The binding site on this HTH OST-type domain-containing protein poses a mixed chemical problem. Aromatic rings that could be shielded from water lie among small polar groups and charges of both signs, spread over strands, loops and a helix. The binder, a nanobody, has to cover the rings while accommodating their polar neighbours.

Target sequence: MQLSEGTGHSESPESATEYLRSAVEASSDDNGWASLSNVGGLIVKRYPDFDARTYGYAKLSKLIRSLDAFELCSSHTQGKQAVLYVREKKHYD

Starting nanobody: QVQLQESGGGLVQPGGSLRLSCAASGTSLSNLSMGWYRQAPGKERELVASIFRGGLIIYAESVEGRFTISRDNVKNTLYLQMNSLKPEDTAMYYCRDDNTDSWGQGTQVTVSS

Structure prediction before any mutation:
Amino acid sequence: MQLSEGTGHSESPESATEYLRSAVEASSDDNGWASLSNVGGLIVKRYPDFDARTYGYAKLSKLIRSLDAFELCSSHTQGKQAVLYVREKKHYD
Amino acid sequence: QVQLQESGGGLVQPGGSLRLSCAASGTSLSNLSMGWYRQAPGKERELVASIFRGGLIIYAESVEGRFTISRDNVKNTLYLQMNSLKPEDTAMYYCRDDNTDSWGQGTQVTVSS
């Protein structure tokens, strides 16, 4: 197997960060949060070859949770399941 | 100008409940983005819950289903109802006015294992 630089099996989750950052920024609402469904839709349009499975994850949400660059939150919608939101992680202090 | 004062922290056993309050002066909390944050020793301050202008409420995944944020515009007070508390919820809890980047002094929540 190849060394960590130029691995030949799968991409490290960290290499997805710039694709995700771009999509999150473009999908963010006035509150600074982007719904995960909007992020997913945009990333598929911008990067047709993007697939969370390339990074070892069955779902986009799990890939995003693996990355320190992002934080996930959820909202309650009456009569519906919680909606996931994502943003770039902020550092306070 | 904006002053925020948290209260309601304390020592509680796992599974217990606490209600935090954040009394505001110098501004009205109505129709503003406000939130609760926490900082455990040795860790960075993190978002717990926010109410945004327009009423959207979000929660950190670690507290979703256990904590409820609310706002009383008559009392000009933000609340955090914390149920089913776990030791990992131990932290200093702060309220924040996102518009003015103003913080309260914090209130300590300790959940004994």

Residues are numbered sequentially along each chain, not by an antibody scheme. All structures and binding outcomes here are computational estimates, and none has been measured.

At the start, the binder's CDR2 rests F52 against target N31 and W33, and I58 against W33 and C73, while Y59 makes a backbone hydrogen bond with target S74. Framework residues Y37, R45 and W103 join CDR3 residue R96 around target Y92. Elsewhere in the framework, L47 touches target W33, E61 forms a salt bridge with R65, and E44 and E64 hydrogen bond to H91 and H76 respectively.

## Trial 1: F52N

The F52N variant is predicted to associate with the target less readily than the starting design. A small amide replaces the CDR2 ring that covered target N31 and W33. The complex cannot be modelled reliably, so the new contacts are unknown, and F52 stays.

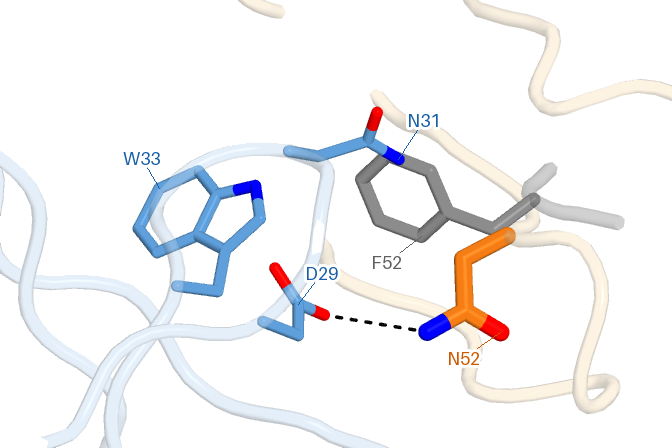
F52N beside target D29, N31 and W33, with the old side chain in gray, the new one in orange and target residues in blue. Dashes in these pictures mark polar contacts in a single prediction; some don't hold up in repeat predictions, and the text doesn't count them.

## Trial 2: F52R

F52R is flagged for a possible loss of predicted affinity. Arginine forms a salt bridge with target D29 and hydrogen bonds to N31, but gives up W33. An exposed ion pair competes with water and may not repay the lost ring contact in this setting. The mutation is dropped.

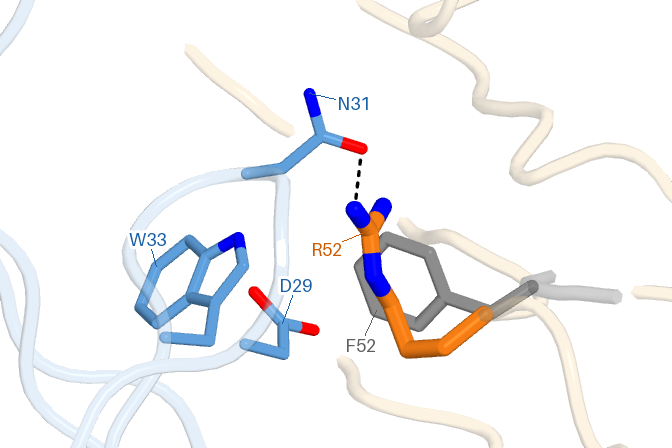
F52R with target D29, N31 and W33.

## Trial 3: F52W and Y59F

With F52W and Y59F applied, binding is expected to be reduced. W52 keeps target N31 and W33 and also reaches Y85, while F59 retains the backbone bond to S74. These contacts do not explain the decline, and neither mutation is kept.

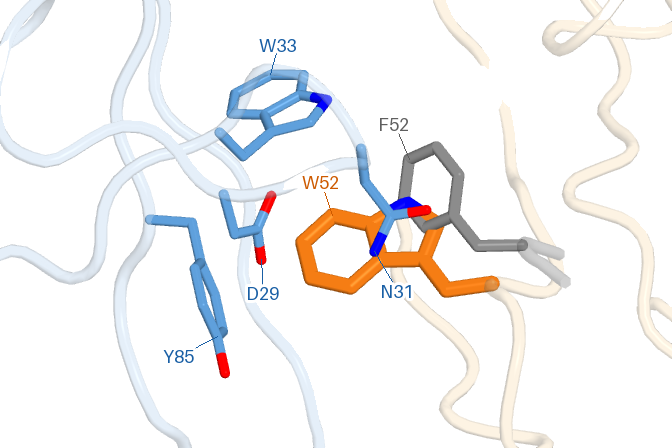
F52W with target D29, N31, W33 and Y85.

## Trial 4: Y59S

The Y59S variant is modelled as about as good a binder as the starting design. The bond to target S74 uses main-chain atoms and survives removal of the ring, which suggests that the ring contributes little. Binder I57 gains a backbone hydrogen bond to target S75, but with no clear benefit, Y59 stays.

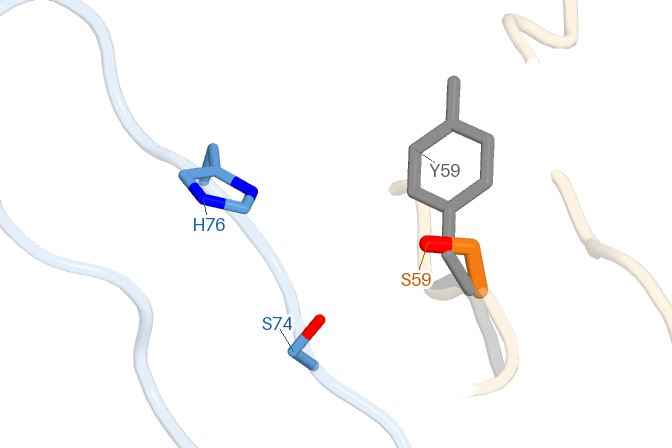
Y59S beside target S74 and H76.

## Trial 5: I57L, I58S and Y59L

Carrying I57L, I58S and Y59L, the binder forms a far weaker predicted interaction than the starting design. No dependable structure emerges. Serine would remove the hydrophobic bulk that I58 places against target W33 and C73, a plausible cause, though the mutations cannot be separated. All are discarded.

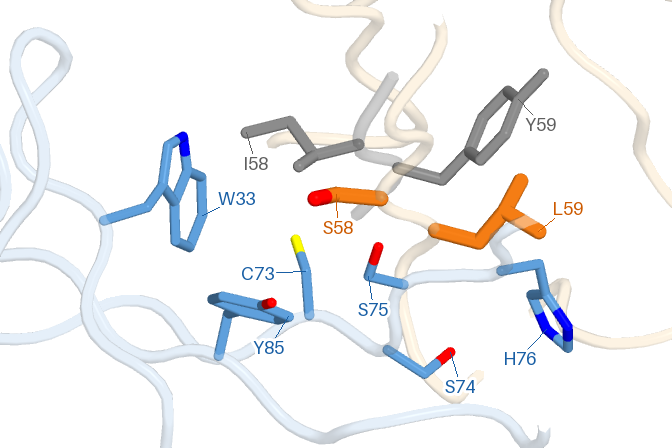
I58S and Y59L with target W33, Y85 and the stretch from C73 to H76.

## Trial 6: I58V and Y59W

Relative to the starting design, the variant with I58V and Y59W is predicted to bind worse. The shorter V58 touches target C73, S74 and S75 but loses W33. W59 keeps the backbone bond and adds contact with target H76, and binder Y37, L47 and L56 also find new partners. Losing contact with W33 may outweigh these additions. Neither mutation is retained.

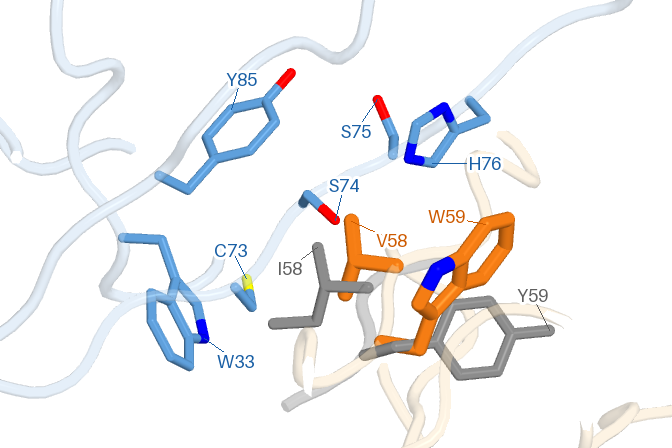
I58V and Y59W with target W33, C73, S74, S75, H76 and Y85.

## Trial 7: I57Q

The I57Q variant is predicted to associate more readily than the starting design. Both residues only graze target S74, S75 and H76, so the contacts offer no clear explanation. An amide may suit this polar edge better than a hydrocarbon does. This becomes the best design so far.

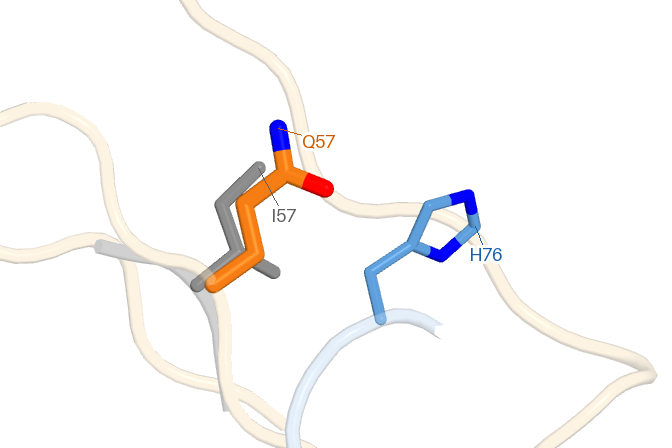
I57Q next to target H76.

## Trial 8: S33T, L56I and I58S

The combination of S33T, L56I and I58S is flagged for a large loss of predicted affinity. Beforehand, binder S33 in CDR1 skims target N31, L56 leans on Y85, and I58 contacts W33, C73, S74 and Y85. Afterwards the binder cannot be placed with confidence. I58S is shared with trial 5, making it a suspect, although it is not isolated. The set is dropped.

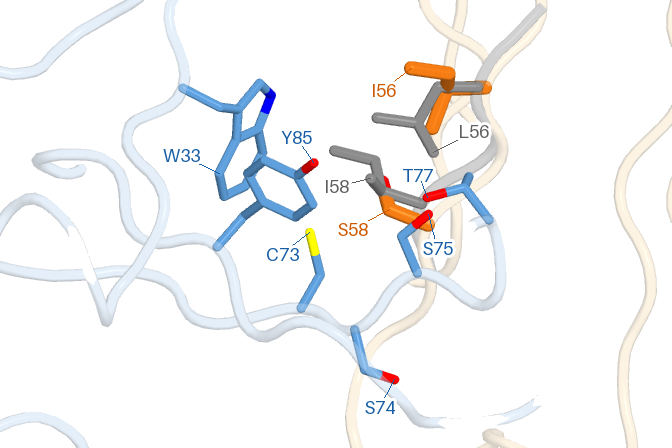
I58S and L56I with target W33, C73, S74, S75, T77 and Y85.

## Trial 9: L56Y

With L56Y applied, modelled binding is reduced. Leucine in this CDR2 position lies against target Y85, whereas tyrosine only brushes N31 and S75. Binder I58 loses its contact with Y85 too, so poorer coverage of that ring is a likely cost. L56 stays.

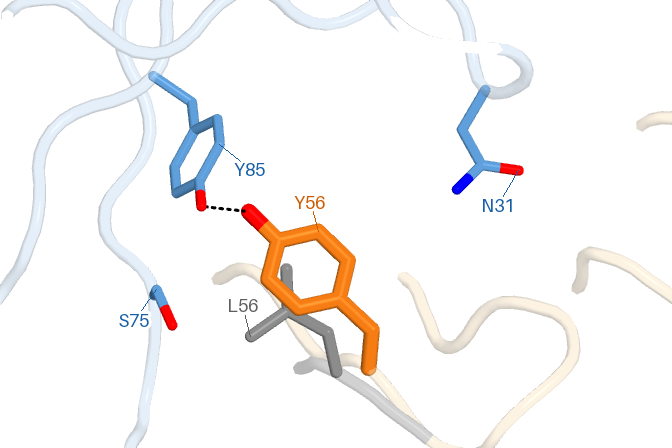
L56Y with target N31, S75 and Y85.

## Trial 10: S33F and F52T

The variant with S33F and F52T is predicted to be a worse binder than the best design so far. Binder F33 reaches target D30 and N31, while T52 keeps N31 but loses W33. Binder R96 gains contact with target Y92, and I58 loses Y85. A ring against polar loop residues may be a poor exchange for the lost aromatic contacts. Both mutations are rejected.

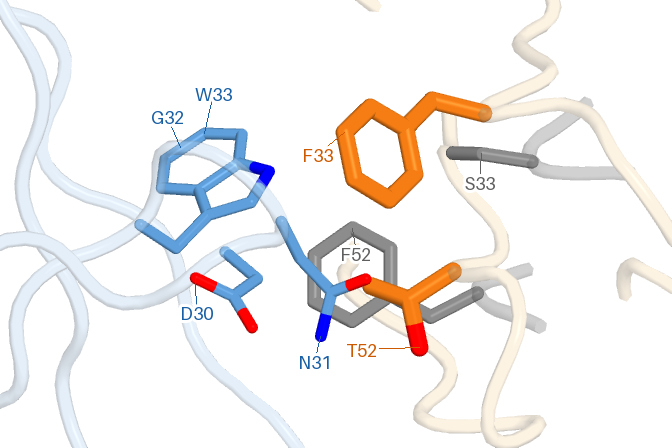
F52T and S33F against target D30, N31, G32 and W33.

## Trial 11: I58L

Carrying I58L, the binder forms a stronger predicted interaction than the best design so far. Leucine keeps target W33 and Y85 and trades C73 and S74 for S75. It has the same size as isoleucine but branches farther from the backbone, which may fit these rings better. I58L is carried forward alongside I57Q.

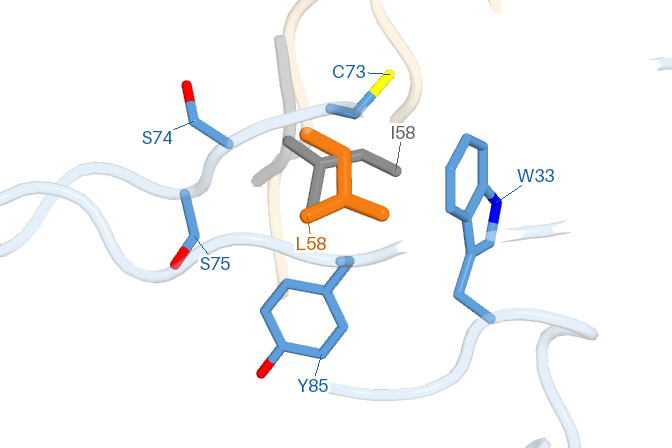
I58L with target W33, C73, S74, S75 and Y85.

## Trial 12: L56V and Y59I

Relative to the best design so far, the variant with L56V and Y59I is expected to bind far worse. V56 leaves target Y85 and sits loosely near H76 and T77. I59 preserves the contacts with S74 and H76, and binder Q57 gains a backbone bond to H76. Losing Y85 may contribute, but the size of the drop is unexplained. Neither mutation is kept.

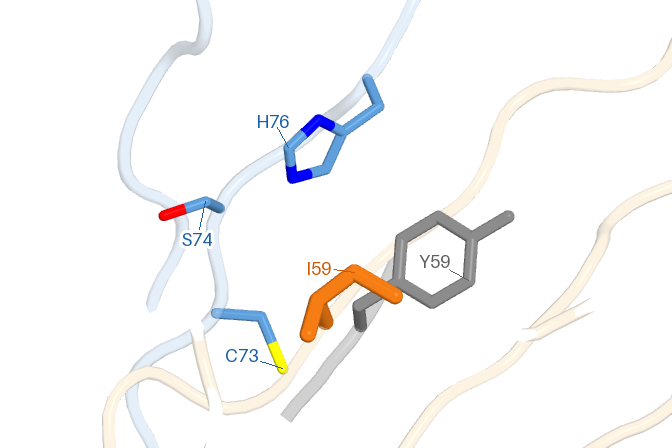
Y59I beside target C73, S74 and H76.

## Trial 13: R96M

The R96M variant is predicted to associate less readily than the best design so far. In that design, CDR3 residue R96 only grazes target Y92. Methionine makes no lasting target contact, and binder R45 also loses Y92. Arginine may therefore help organise the neighbouring side chains, and it stays.

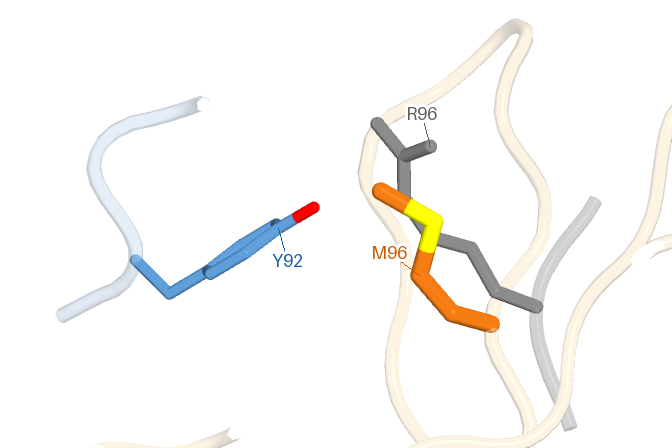
R96M near target Y92.

## Trial 14: N99D and D101E

N99D with D101E is flagged for a possible gain in predicted affinity. Neither CDR3 position touches the target consistently, before or after. Binder R96 settles against target Y92, while E64 loses its packing against H76. An indirect effect of loop shape or added negative charge is possible, but the cause is uncertain. Both mutations join the best design so far.

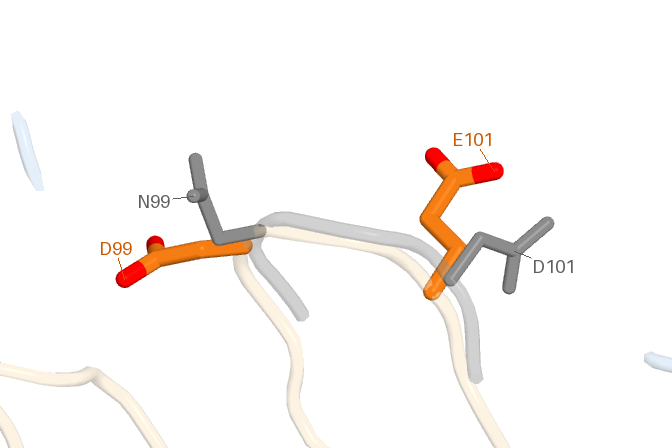
N99D and D101E, with no target residue close enough to be drawn.

## Trial 15: L56W

With L56W applied, binding is expected to be roughly maintained. L56 is now only loosely associated with target N31, S75 and Y85. Tryptophan presses against N31 and Y85 and hydrogen bonds to S75, and binder E61 gains contact with L84. Unlike tyrosine, it covers Y85, which may be why it is tolerated. The added contacts bring no clear benefit, so L56 remains.

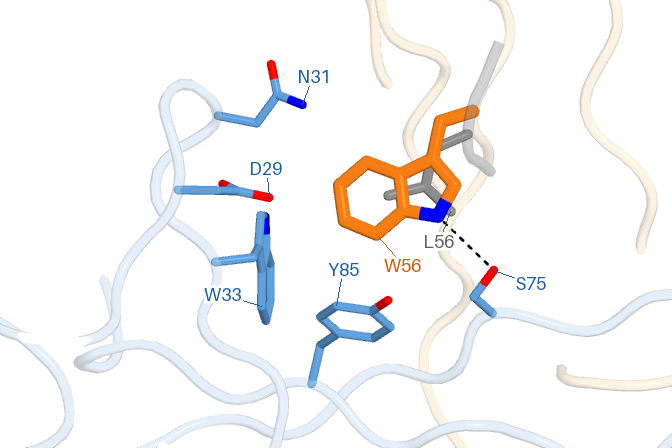
L56W with target D29, N31, W33, S75 and Y85.

## Trial 16: R96L

The R96L variant is modelled as a far worse binder than the best design so far. Leucine still touches target Y92, and binder Y37 gains a hydrogen bond to it. As with methionine, however, binder R45 loses Y92. This suggests that arginine's charge or reach supports the cluster in a way these hydrophobic residues cannot. R96 is retained.

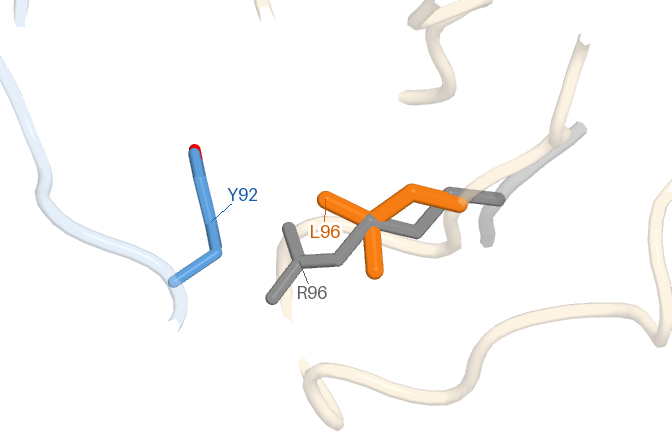
R96L beside target Y92.

## Trial 17: Q57P

Carrying Q57P, the binder forms a weaker predicted interaction than the best design so far. Proline makes a backbone hydrogen bond to target S75, which glutamine only skims, and binder E64 replaces Y59 against H76. Proline restricts the backbone and lacks an NH donor, either of which could be costly beside a target strand. Q57 stays.

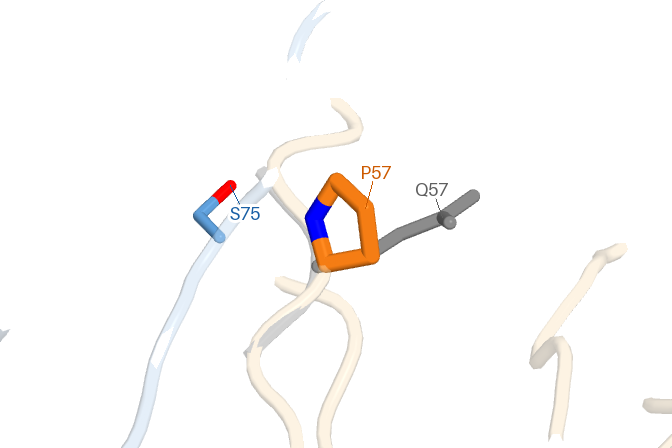
Q57P next to target S75.

## Trial 18: F52E, L58H and Y59L

Relative to the best design so far, the variant with F52E, L58H and Y59L is predicted to bind better. E52 hydrogen bonds to target N31, but loses W33 and sits close to the like-charged D29. H58 keeps W33, S75 and Y85, adds C73 and hydrogen bonds to S75. L59 holds the backbone bond to S74 but leaves H76. Binder L56 now lies along target S75, H76 and T77, while E64 loses its hydrogen bond to H76.

Histidine offers both a flat ring and polar nitrogens, which could suit this mixed surface and make F52 dispensable. No mutation can be credited individually, and all are carried forward.

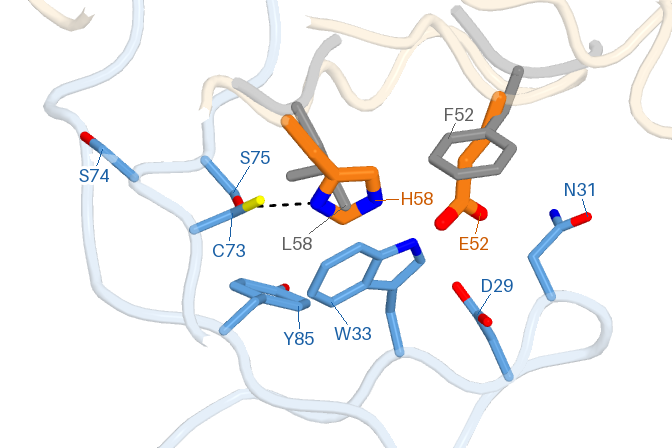
L58H and F52E with target D29, N31, W33, C73, S74, S75 and Y85.

## Trial 19: L59V

The L59V variant is predicted to associate about as readily as the best design so far. The backbone bond to target S74 persists, again suggesting that the main chain matters most here. L59 is kept.

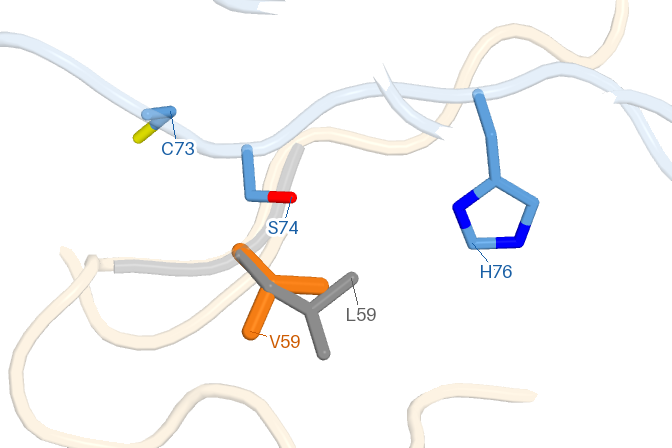
L59V beside target C73, S74 and H76.

## What the predictions favor

The overall best design comes from trial 18 and carries F52E, I57Q, I58H, Y59L, N99D and D101E. It is predicted to bind far better than the start, and its interface is modelled with confidence.

Final sequence: QVQLQESGGGLVQPGGSLRLSCAASGTSLSNLSMGWYRQAPGKERELVASIERGGLQHLAESVEGRFTISRDNVKNTLYLQMNSLKPEDTAMYYCRDDDTESWGQGTQVTVSS

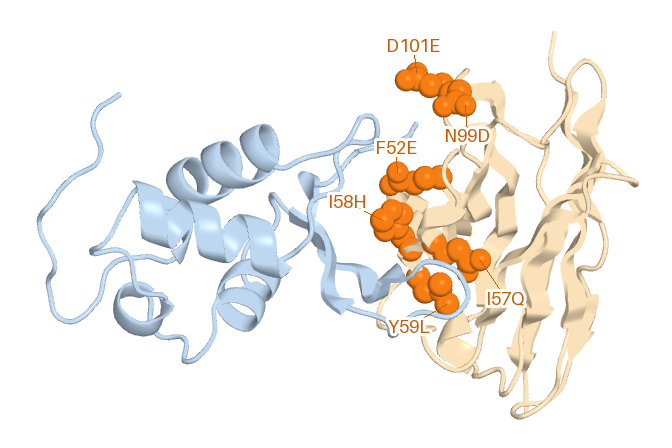
The whole final complex, with the target in pale blue, the binder in pale orange and side chains that differ from the start as orange spheres.

The predictions favor a CDR2 that follows the target strand from C73 to H76 while covering W33 and Y85. Binder position 58 does best with a side chain that reaches both rings: leucine or, in combination, histidine. Every variant with serine or valine there fares worse, though none is tested alone. Position 57 favors glutamine, which ends up hydrogen bonded to target H76, over isoleucine or proline. Position 56 accepts leucine or tryptophan near target Y85, but disfavors tyrosine. Position 59 mainly supplies a backbone bond to target S74 and tolerates smaller side chains.

Binder position 52 depends on context. Asparagine and arginine lose to phenylalanine as single mutations, while glutamate appears in the best design alongside H58 and L59, despite the nearby target D29.

Around target Y92, the predictions favor keeping R96 among Y37, R45 and W103, and avoiding hydrophobic replacements for it. The acidic pair D99 and E101 is favored without direct contact, and the framework links from E44 to target H91 and E61 to R65 are present in both the starting and final designs. An extra salt bridge or a larger ring is not, by itself, a reason to expect tighter binding.